# Designing an antibody Fv against a bacterial BolA-family transcriptional regulator

Target, a bacterial transcriptional regulator of the BolA protein family: MAMQAQEIEDLIRAEFPNAKITITDLAGDGNHYAAEVIDESFKGKNRVQQQRAVYAALKGKMDGSNGELHALALTTKAPD

Starting Fv, with heavy (HC) and light (LC) chains each numbered sequentially: VH: QVQLVQSGGGLVKPGGSLRLSCAASGFTSSNSSASWIRQAPGKGLEWVSDINGDGSRKEYADFVKGRLTISRDNVKNSMYLHMNSLRVEDTAVYYCARGDKDKLVWGQGTLVTVSA VL: EIVMTQSPGTLSLSPGETATLSCRASQMFSFAFVAWYQQRRGQAPRLLIYGNSYRATDTPDRFRGSGSGTDFILTISRLEPEDFAVYYCQYVSGSTKTFGQGTKLEIK

Backbone model:
Amino acid sequence: MAMQAQEIEDLIRAEFPNAKITITDLAGDGNHYAAEVIDESFKGKNRVQQQRAVYAALKGKMDGSNGELHALALTTKAPD
Amino acid sequence: QVQLVQSGGGLVKPGGSLRLSCAASGFTSSNSSASWIRQAPGKGLEWVSDINGDGSRKEYADFVKGRLTISRDNVKNSMYLHMNSLRVEDTAVYYCARGDKDKLVWGQGTLVTVSA
Amino acid sequence: EIVMTQSPGTLSLSPGETATLSCRASQMFSFAFVAWYQQRRGQAPRLLIYGNSYRATDTPDRFRGSGSGTDFILTISRLEPEDFAVYYCQYVSGSTKTFGQGTKLEIK
């Protein structure tokens, strides 16, 4: 079952209620996404710590042998 | 075979309305995301609108907001572009496109001509 | 507003040569991507590349996308007769989608 952009955003929003979240359908096919997550909780954390927190919010749904990880390109940062 | 069959185009006067249809057959999923892209004669491509799988998220290009509305009926495996307040500059071939697994499938295009 | 400018407008080459098609964004955004489409005369467009460099399903490996920031390149190696077509780049970020004006690749 392919994950929809709204599902990705909802999972991230549940763990980061105040984040700025941008989901992009890279191919127009509803199957290949990039996400940018900007959140205050990322201040003082390095990229690995930030990305682990976001991937944890996805509850293993990006753990796919057929490119579920490949289907979501993730960018994280603290607000400016 | 997987295909999109388009219908609903034609000639209409400025200010008029049309509904474009895009019927899917052979798709593995009834709820893949879909798009409309247009191309004026002799011109390039313009993105018009997107709709997600369950129809809860719809996006529109700025130049069509308020005049064009995307919708879908997943029971009929169909997507629509409702066109109102049409202008001469809306004259174009309109393509539907929809994902199926790891492919983006296209219709053959429907000509809309807006002329007095 | 983002404008995508493609160059050259027309590129005349022979089968077997390598085509290099450029696409430039009018602004740099930190979270943006480019897709490339092929359109043969009288046909619907076809997705070739998404996410700057990923080949879509059934895209031959002679098509390669590259670039970042404001400058993006489609390279087509070992041109075949069916590759002579119009190519469009598309800027993609969130809900924003903007096509370039196209590059016509024609047979010399």

All structures and binding outcomes described here came from computational prediction rather than measurement.

## Trial 1

Replacing LC Phe31 with Asn and LC Tyr54 with Asn was predicted to weaken binding greatly. Phe31, in CDR-L1, had rested on the target's strand residues Thr22, Ala34, Ala35, Glu36 and Thr75, while Tyr54, in CDR-L2, lay against target His70. The variant could not be placed reliably. A small polar amide is probably a poor substitute for a ring covering such a surface, but the loss could not be divided between the sites. The starting sequence remained the working design.

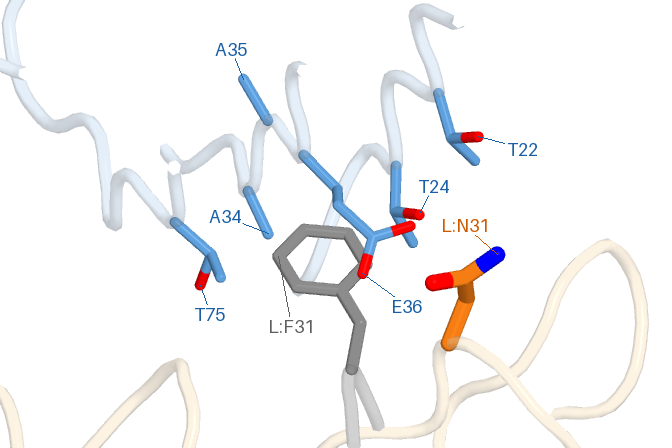
LC Phe31 to Asn, with the old side chain gray, the new one orange, and target Thr22, Thr24, Ala34, Ala35, Glu36 and Thr75 blue. Each close-up shows one of several predicted models, with close polar atoms joined by dashes; the discussion ignores those that don't recur across predictions.

## Trial 2

HC Asp100 to Tyr together with LC Gly94 to Ala was predicted to strengthen binding, and both were carried forward. Position 100, in CDR-H3, made no consistent contact as either residue, and position 94, in CDR-L3, kept its backbone hydrogen bond to target Thr24. New hydrogen bonds appeared elsewhere, from HC Ser33 to target Asp25 and from the HC Gly53 backbone to target Gln4. The benefit may have been indirect, through loop shape or the removal of a negative charge facing an acidic target.

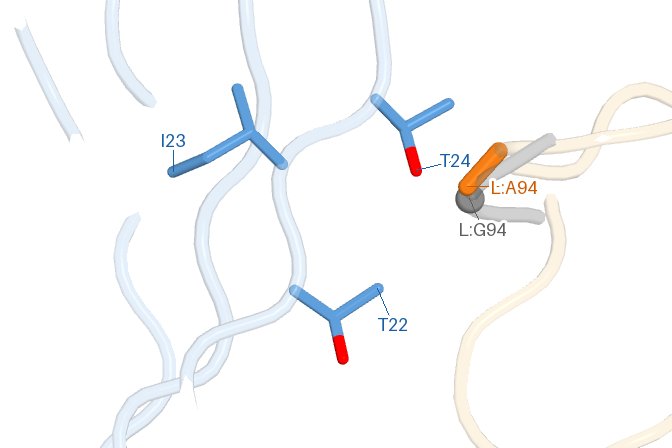
LC Gly94 to Ala, beside target Thr22, Ile23 and Thr24.

## Trial 3

LC Phe31 to Tyr left predicted binding about the same. The tyrosine stayed against target Thr22 but gave up Ala34, Ala35 and Glu36. In exchange, it made a backbone hydrogen bond to target Thr24, and neighboring LC Ser30 bonded to Glu36. Polar contacts apparently offset the lost packing, and the working design kept Phe.

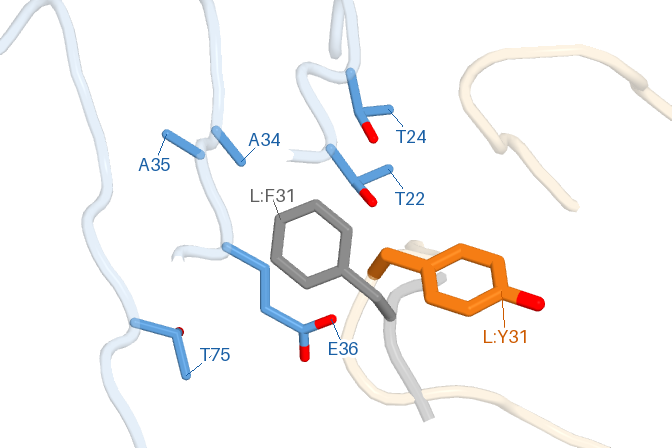
LC Phe31 to Tyr, with target Thr22, Thr24, Ala34, Ala35, Glu36 and Thr75.

## Trial 4

With HC Ser33 to Ala, the variant was predicted to bind about as well as the working design. This CDR-H1 serine had hydrogen-bonded to target Asp25 and the Gly30 backbone while lying against Asp29. Alanine merely brushed that loop. The hydroxyl therefore seemed to add little, perhaps because its bonds only replaced those otherwise made with water. Ser stayed.

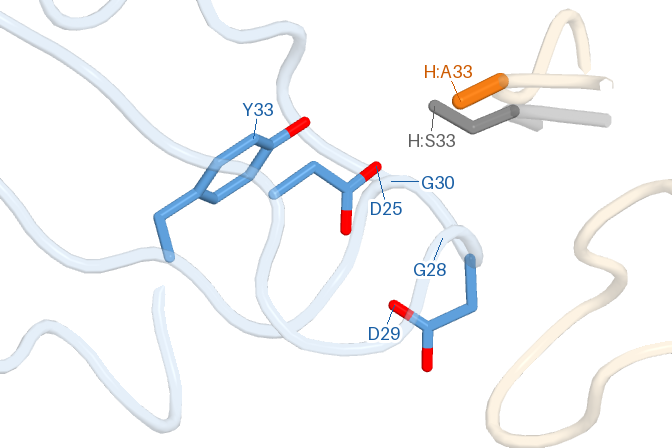
HC Ser33 to Ala, near target Asp25, Gly28, Asp29, Gly30 and Tyr33.

## Trial 5

Combining HC Gly99 to Asn with LC Gly51 to Ala was predicted to make binding far worse. Gly99, in CDR-H3, had only grazed target Asp29, and Gly51, in CDR-L2, had only grazed target Leu26. No dependable binding mode emerged to explain the loss. Glycine fits tight spaces and allows unusual backbone angles, so either replacement might have crowded the interface or distorted a loop. Both glycines were retained.

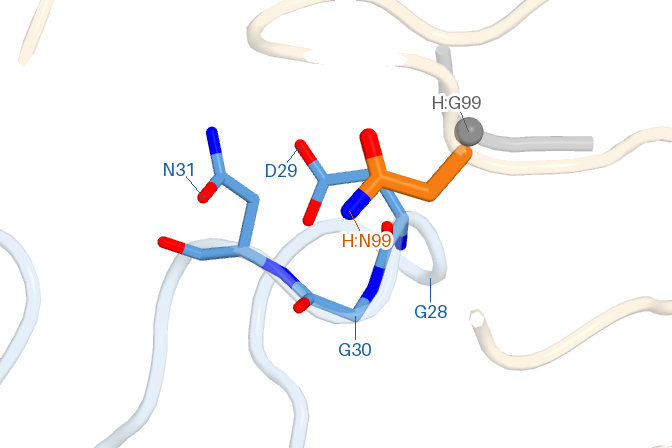
HC Gly99 to Asn, laid onto the earlier design's pose, with target Gly28, Asp29, Gly30 and Asn31.

## Trial 6

LC Lys97 to Ile was predicted to weaken binding sharply and was not kept. The CDR-L3 lysine had made only glancing contact with target Asp25 and Gly28, yet the variant's position on the target became uncertain. A branched hydrocarbon offers neither charge nor a hydrogen-bond donor, which plausibly suited this acidic loop poorly.

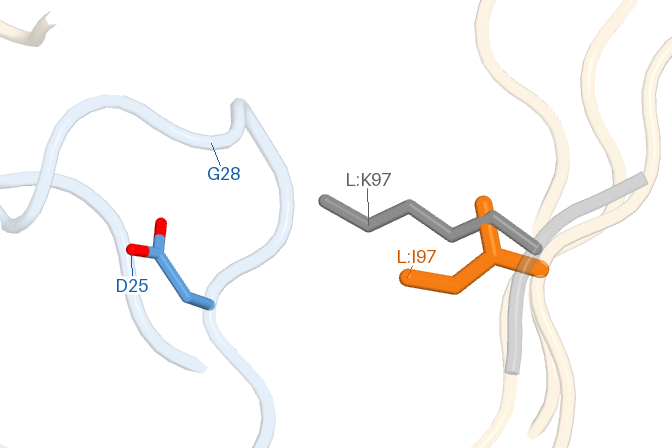
LC Lys97 to Ile, laid onto the earlier design's pose, beside target Asp25 and Gly28.

## Trial 7

LC Lys97 to Arg was predicted to bind better and entered the working design. Where lysine had hovered near the target loop, arginine formed a hydrogen bond to the backbone of Asp25. Its guanidinium group preserves the positive charge while reaching farther and offering more donors. Taken with the isoleucine result, this suggested a site that favors a long, basic side chain.

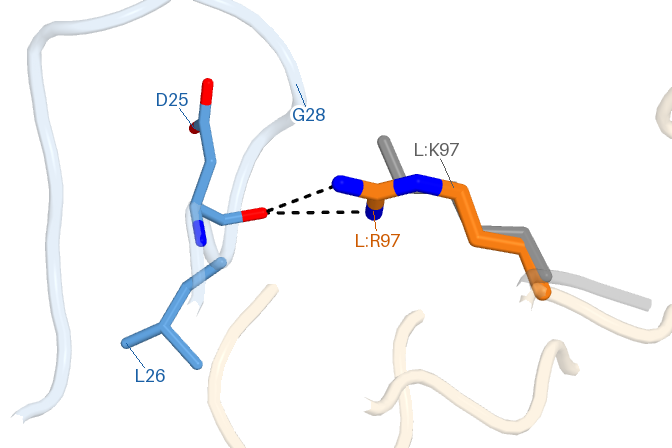
LC Lys97 to Arg, with target Asp25, Leu26 and Gly28.

## Trial 8

HC Leu104 to Tyr was predicted to bind worse. The CDR-H3 leucine had sat against target Asp29. Tyrosine covered Gly28 as well, but HC Ser33 lost its hydrogen bond to the target Gly30 backbone. Since removing that serine's hydroxyl had cost little, the lost bond was more likely a sign of the bulkier ring nudging the loop than the cause of the decline. Leu was kept.

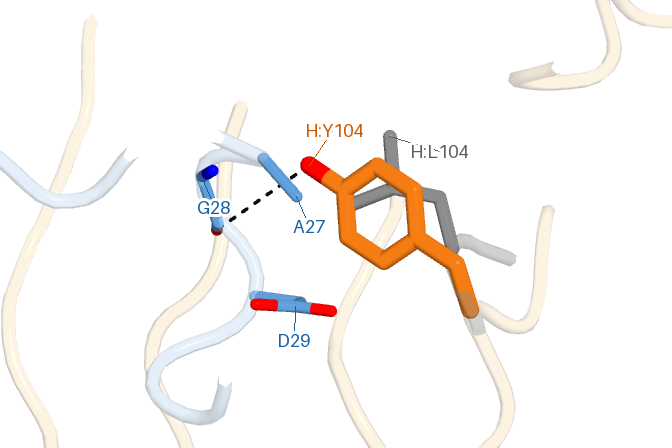
HC Leu104 to Tyr, next to target Ala27, Gly28 and Asp29.

## Trial 9

The pairing of LC Ala94 to Ser with LC Arg97 to Gln was predicted to weaken binding severely, so neither was adopted. These CDR-L3 residues had hydrogen-bonded to target Thr24 and the Asp25 backbone, respectively, and the variant had no trustworthy placement. Glutamine can donate hydrogen bonds but is shorter than arginine and neutral. The result fitted a preference for positive charge at 97, although the serine could also have contributed.

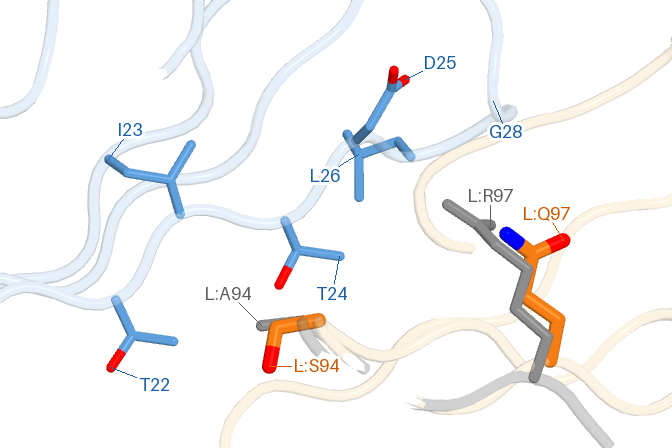
LC Ala94 to Ser and LC Arg97 to Gln, with target Thr22 through Leu26 and Gly28.

## Trial 10

Predicted binding strengthened with LC Ala56 to Tyr, which joined the working design. The CDR-L2 alanine had made no lasting contact. Tyrosine reached target Ala27, Asp29 and His32 and hydrogen-bonded to Asp29. It probably suited this mixed surface because the ring could cover the loop while the hydroxyl offered a polar partner.

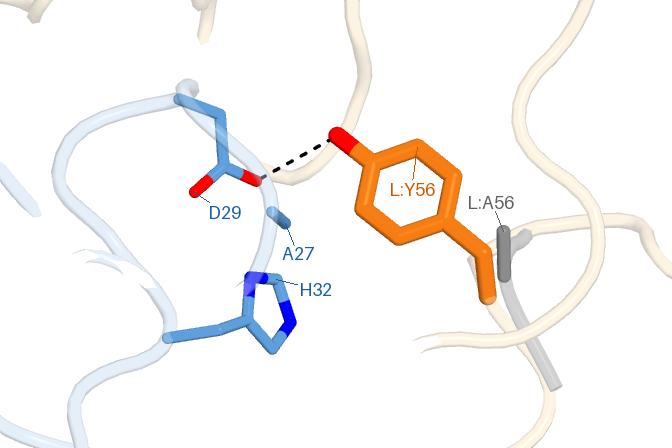
LC Ala56 to Tyr, with target Ala27, Asp29 and His32.

## Trial 11

HC Arg57 to Gln, HC Gly99 to Ala and LC Tyr56 to Arg were together predicted to bind far worse, and all were dropped. Arg57, in CDR-H2, had engaged a target helix through a hydrogen bond to Gln6 and a salt bridge with Glu9, whereas glutamine only skimmed Gln6. Arg56 made a salt bridge with target Asp29 but lacked the tyrosine's packing.

Ala99 pressed against Asp29, while HC Ser33 lost its packing there and bonded to the target Gly28 backbone. LC Tyr50 also gained a hydrogen bond to target His32. The new contacts evidently did not compensate, though no single replacement could be blamed.

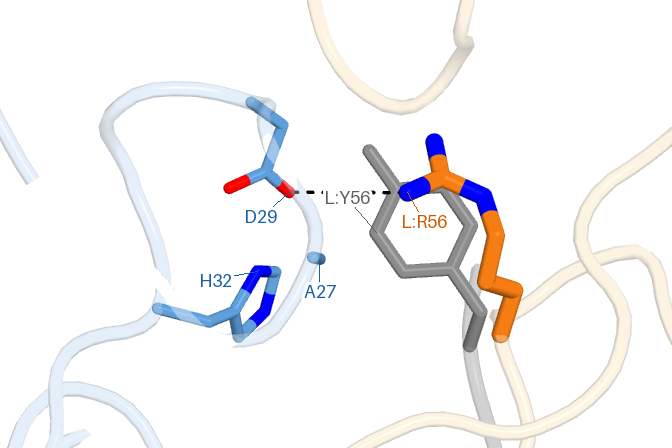
LC Tyr56 to Arg, with target Ala27, Asp29 and His32.

## Trial 12

A variant carrying HC Asn52 to His, LC Phe31 to Trp and LC Phe33 to Ile was predicted to bind worse and was set aside. His52, in CDR-H2, remained peripheral, near target Gln4 and Ala5. In CDR-L1, Trp31 kept only Glu36 from the phenylalanine's broad footprint on the target, and Ile33 held target Leu26 but lost Ala34. HC Arg57 gained contact with target Ala5, and LC Tyr54 with target His70. Both CDR-L1 replacements were hydrophobic, so shape probably mattered on these strands.

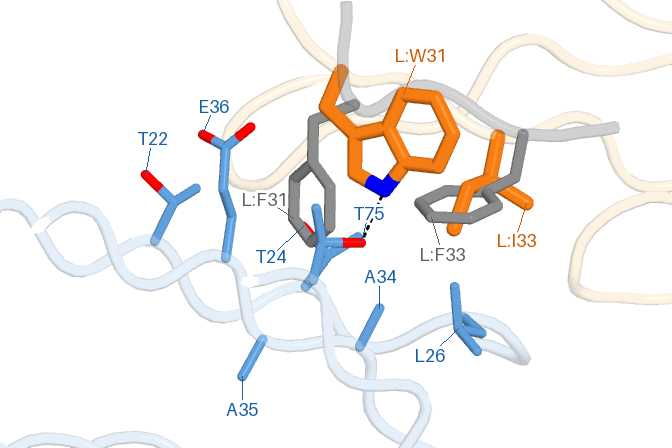
LC Phe31 to Trp and LC Phe33 to Ile, with target Thr22, Thr24, Leu26, Ala34, Ala35, Glu36 and Thr75.

## Trial 13

HC Ser33 to Leu, HC Arg57 to Phe and HC Lys101 to Asn were jointly predicted to weaken binding. Leu33 traded the serine's contacts for packing against target Gly28. Phe57 lost the polar links to target Gln6 and Glu9, and Asn101, in CDR-H3, lacked the lysine's backbone hydrogen bond to target Asn31. Removing two positive charges opposite an acidic surface may have hurt, but the effects could not be separated. The working design was unchanged.

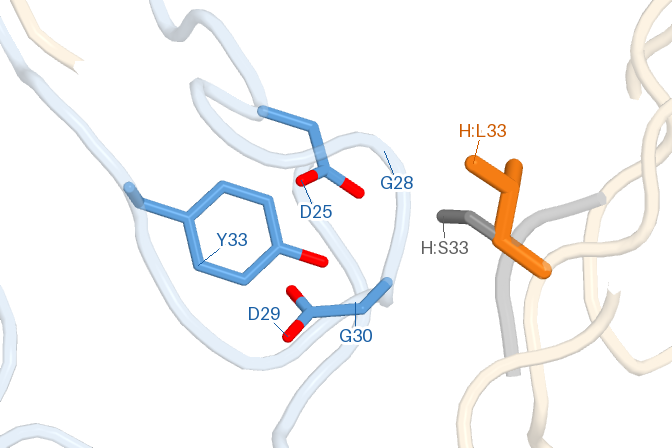
HC Ser33 to Leu, near target Asp25, Gly28, Asp29, Gly30 and Tyr33.

## Trial 14

HC Asn52 to His on its own made essentially no difference to predicted binding and was not retained. Asparagine had lightly touched target Gln4, and histidine added only a similarly faint contact with Ala5. This pointed to the CDR-L1 replacements as the likely source of the loss in trial 12.

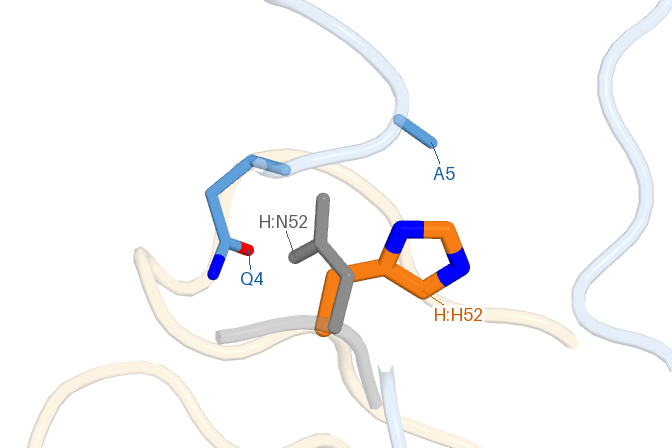
HC Asn52 to His, beside target Gln4 and Ala5.

## Trial 15

HC Ser32 to Gly, HC Ser33 to Ala and HC Asn52 to Gly were together predicted to strengthen binding, and all were carried forward. Gly32 and Gly52 remained marginal contacts, near target Asp29 and Gln4, respectively. Ala33 gave up the serine's hydrogen bonds but lay against Asp29 and bonded to it backbone to backbone. HC Arg57 also settled onto target Ala5. Because Ala33 alone had been neutral, one or both glycines probably helped, perhaps by letting the HC loops approach more closely.

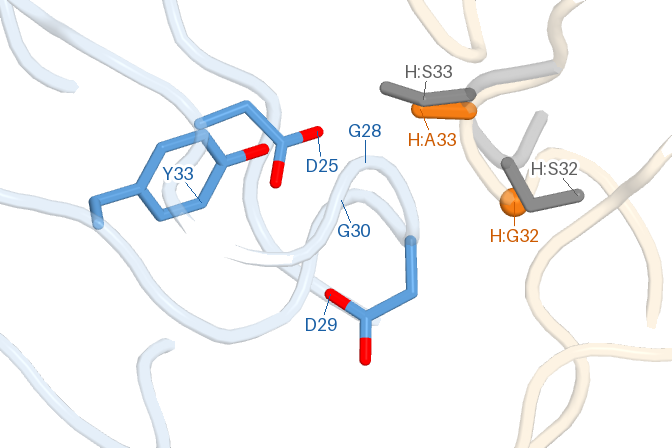
HC Ser33 to Ala and HC Ser32 to Gly, with target Asp25, Gly28, Asp29, Gly30 and Tyr33.

## Trial 16

HC Arg57 to Tyr with LC Tyr50 to Glu was predicted to bind much worse, and neither was kept. Arg57 had lain along target Ala5 and Gln6, bonding to Gln6 and pairing with Glu9. Tyr50, a framework residue, had covered target Leu26, Ala27 and His32. The variant yielded no reliable complex. Tyrosine could not reproduce the salt bridge, and glutamate would have put a negative charge beside an acidic loop, so either may have been responsible.

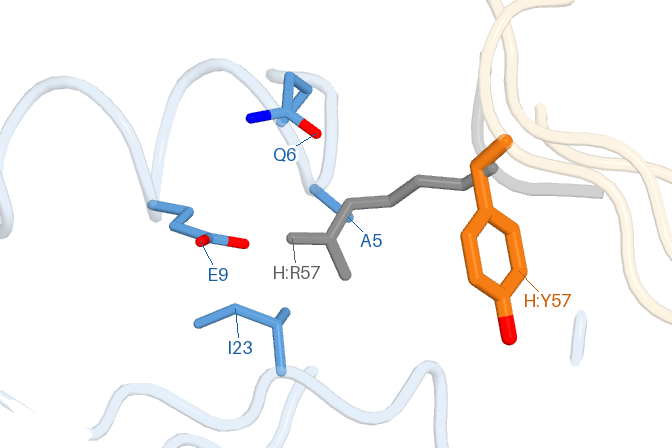
HC Arg57 to Tyr, laid onto the earlier design's pose, with target Ala5, Gln6, Glu9 and Ile23.

## The resulting design

The best design came from trial 15 and was predicted to bind far better than the start, with a confidently modelled interface. It had acquired HC Gly32, Ala33, Gly52 and Tyr100, and LC Tyr56, Ala94 and Arg97.

Its sequence: VH: QVQLVQSGGGLVKPGGSLRLSCAASGFTSSNGAASWIRQAPGKGLEWVSDIGGDGSRKEYADFVKGRLTISRDNVKNSMYLHMNSLRVEDTAVYYCARGYKDKLVWGQGTLVTVSA VL: EIVMTQSPGTLSLSPGETATLSCRASQMFSFAFVAWYQQRRGQAPRLLIYGNSYRYTDTPDRFRGSGSGTDFILTISRLEPEDFAVYYCQYVSASTRTFGQGTKLEIK

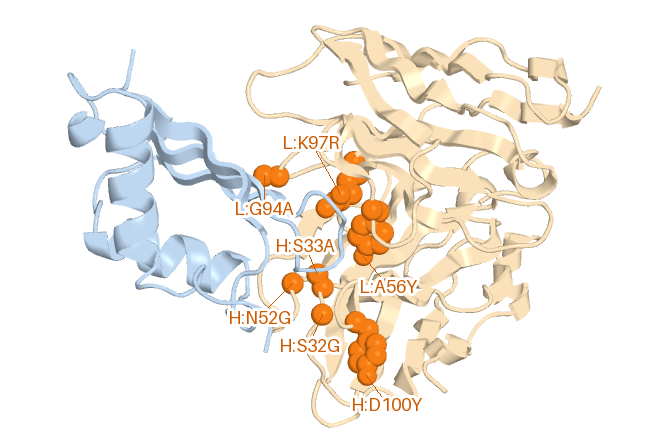
The whole final complex, with the target pale blue, the binder pale orange and side chains that differ from the start as orange spheres.

## What this target wants from a binder

The predictions favored surrounding the target's acidic loop, from Asp25 to His32, with complementary side chains. The clearest preferences were Arg at LC 97, bonding to the Asp25 backbone, and Tyr at LC 56, combining ring packing with a hydrogen bond to Asp29. LC Leu47 and Tyr50 covered the same loop. From the HC side, the predictions favored Leu over Tyr at 104, and small residues at 32, 33 and 52 as a set.

On the target's strands, the modelled interface used Phe at LC 31 and 33, with Tyr tolerated at 31, and the LC Ala94 backbone bonded to Thr24. Near the N-terminus, the backbones of HC Asn31, Gly53 and Asp54 held target Gln4, while HC Arg57 reached Gln6 and Glu9. Every variant lacking that arginine was predicted to bind worse, though each carried other replacements.

The predictions argued against uncharged residues at LC 97 and extra bulk at HC 104. With less certainty, since these came in combinations, they also disfavored replacing HC Gly99 or LC Gly51, changing the CDR-L1 rings to Asn, Trp or Ile, and putting an acidic residue at LC 50.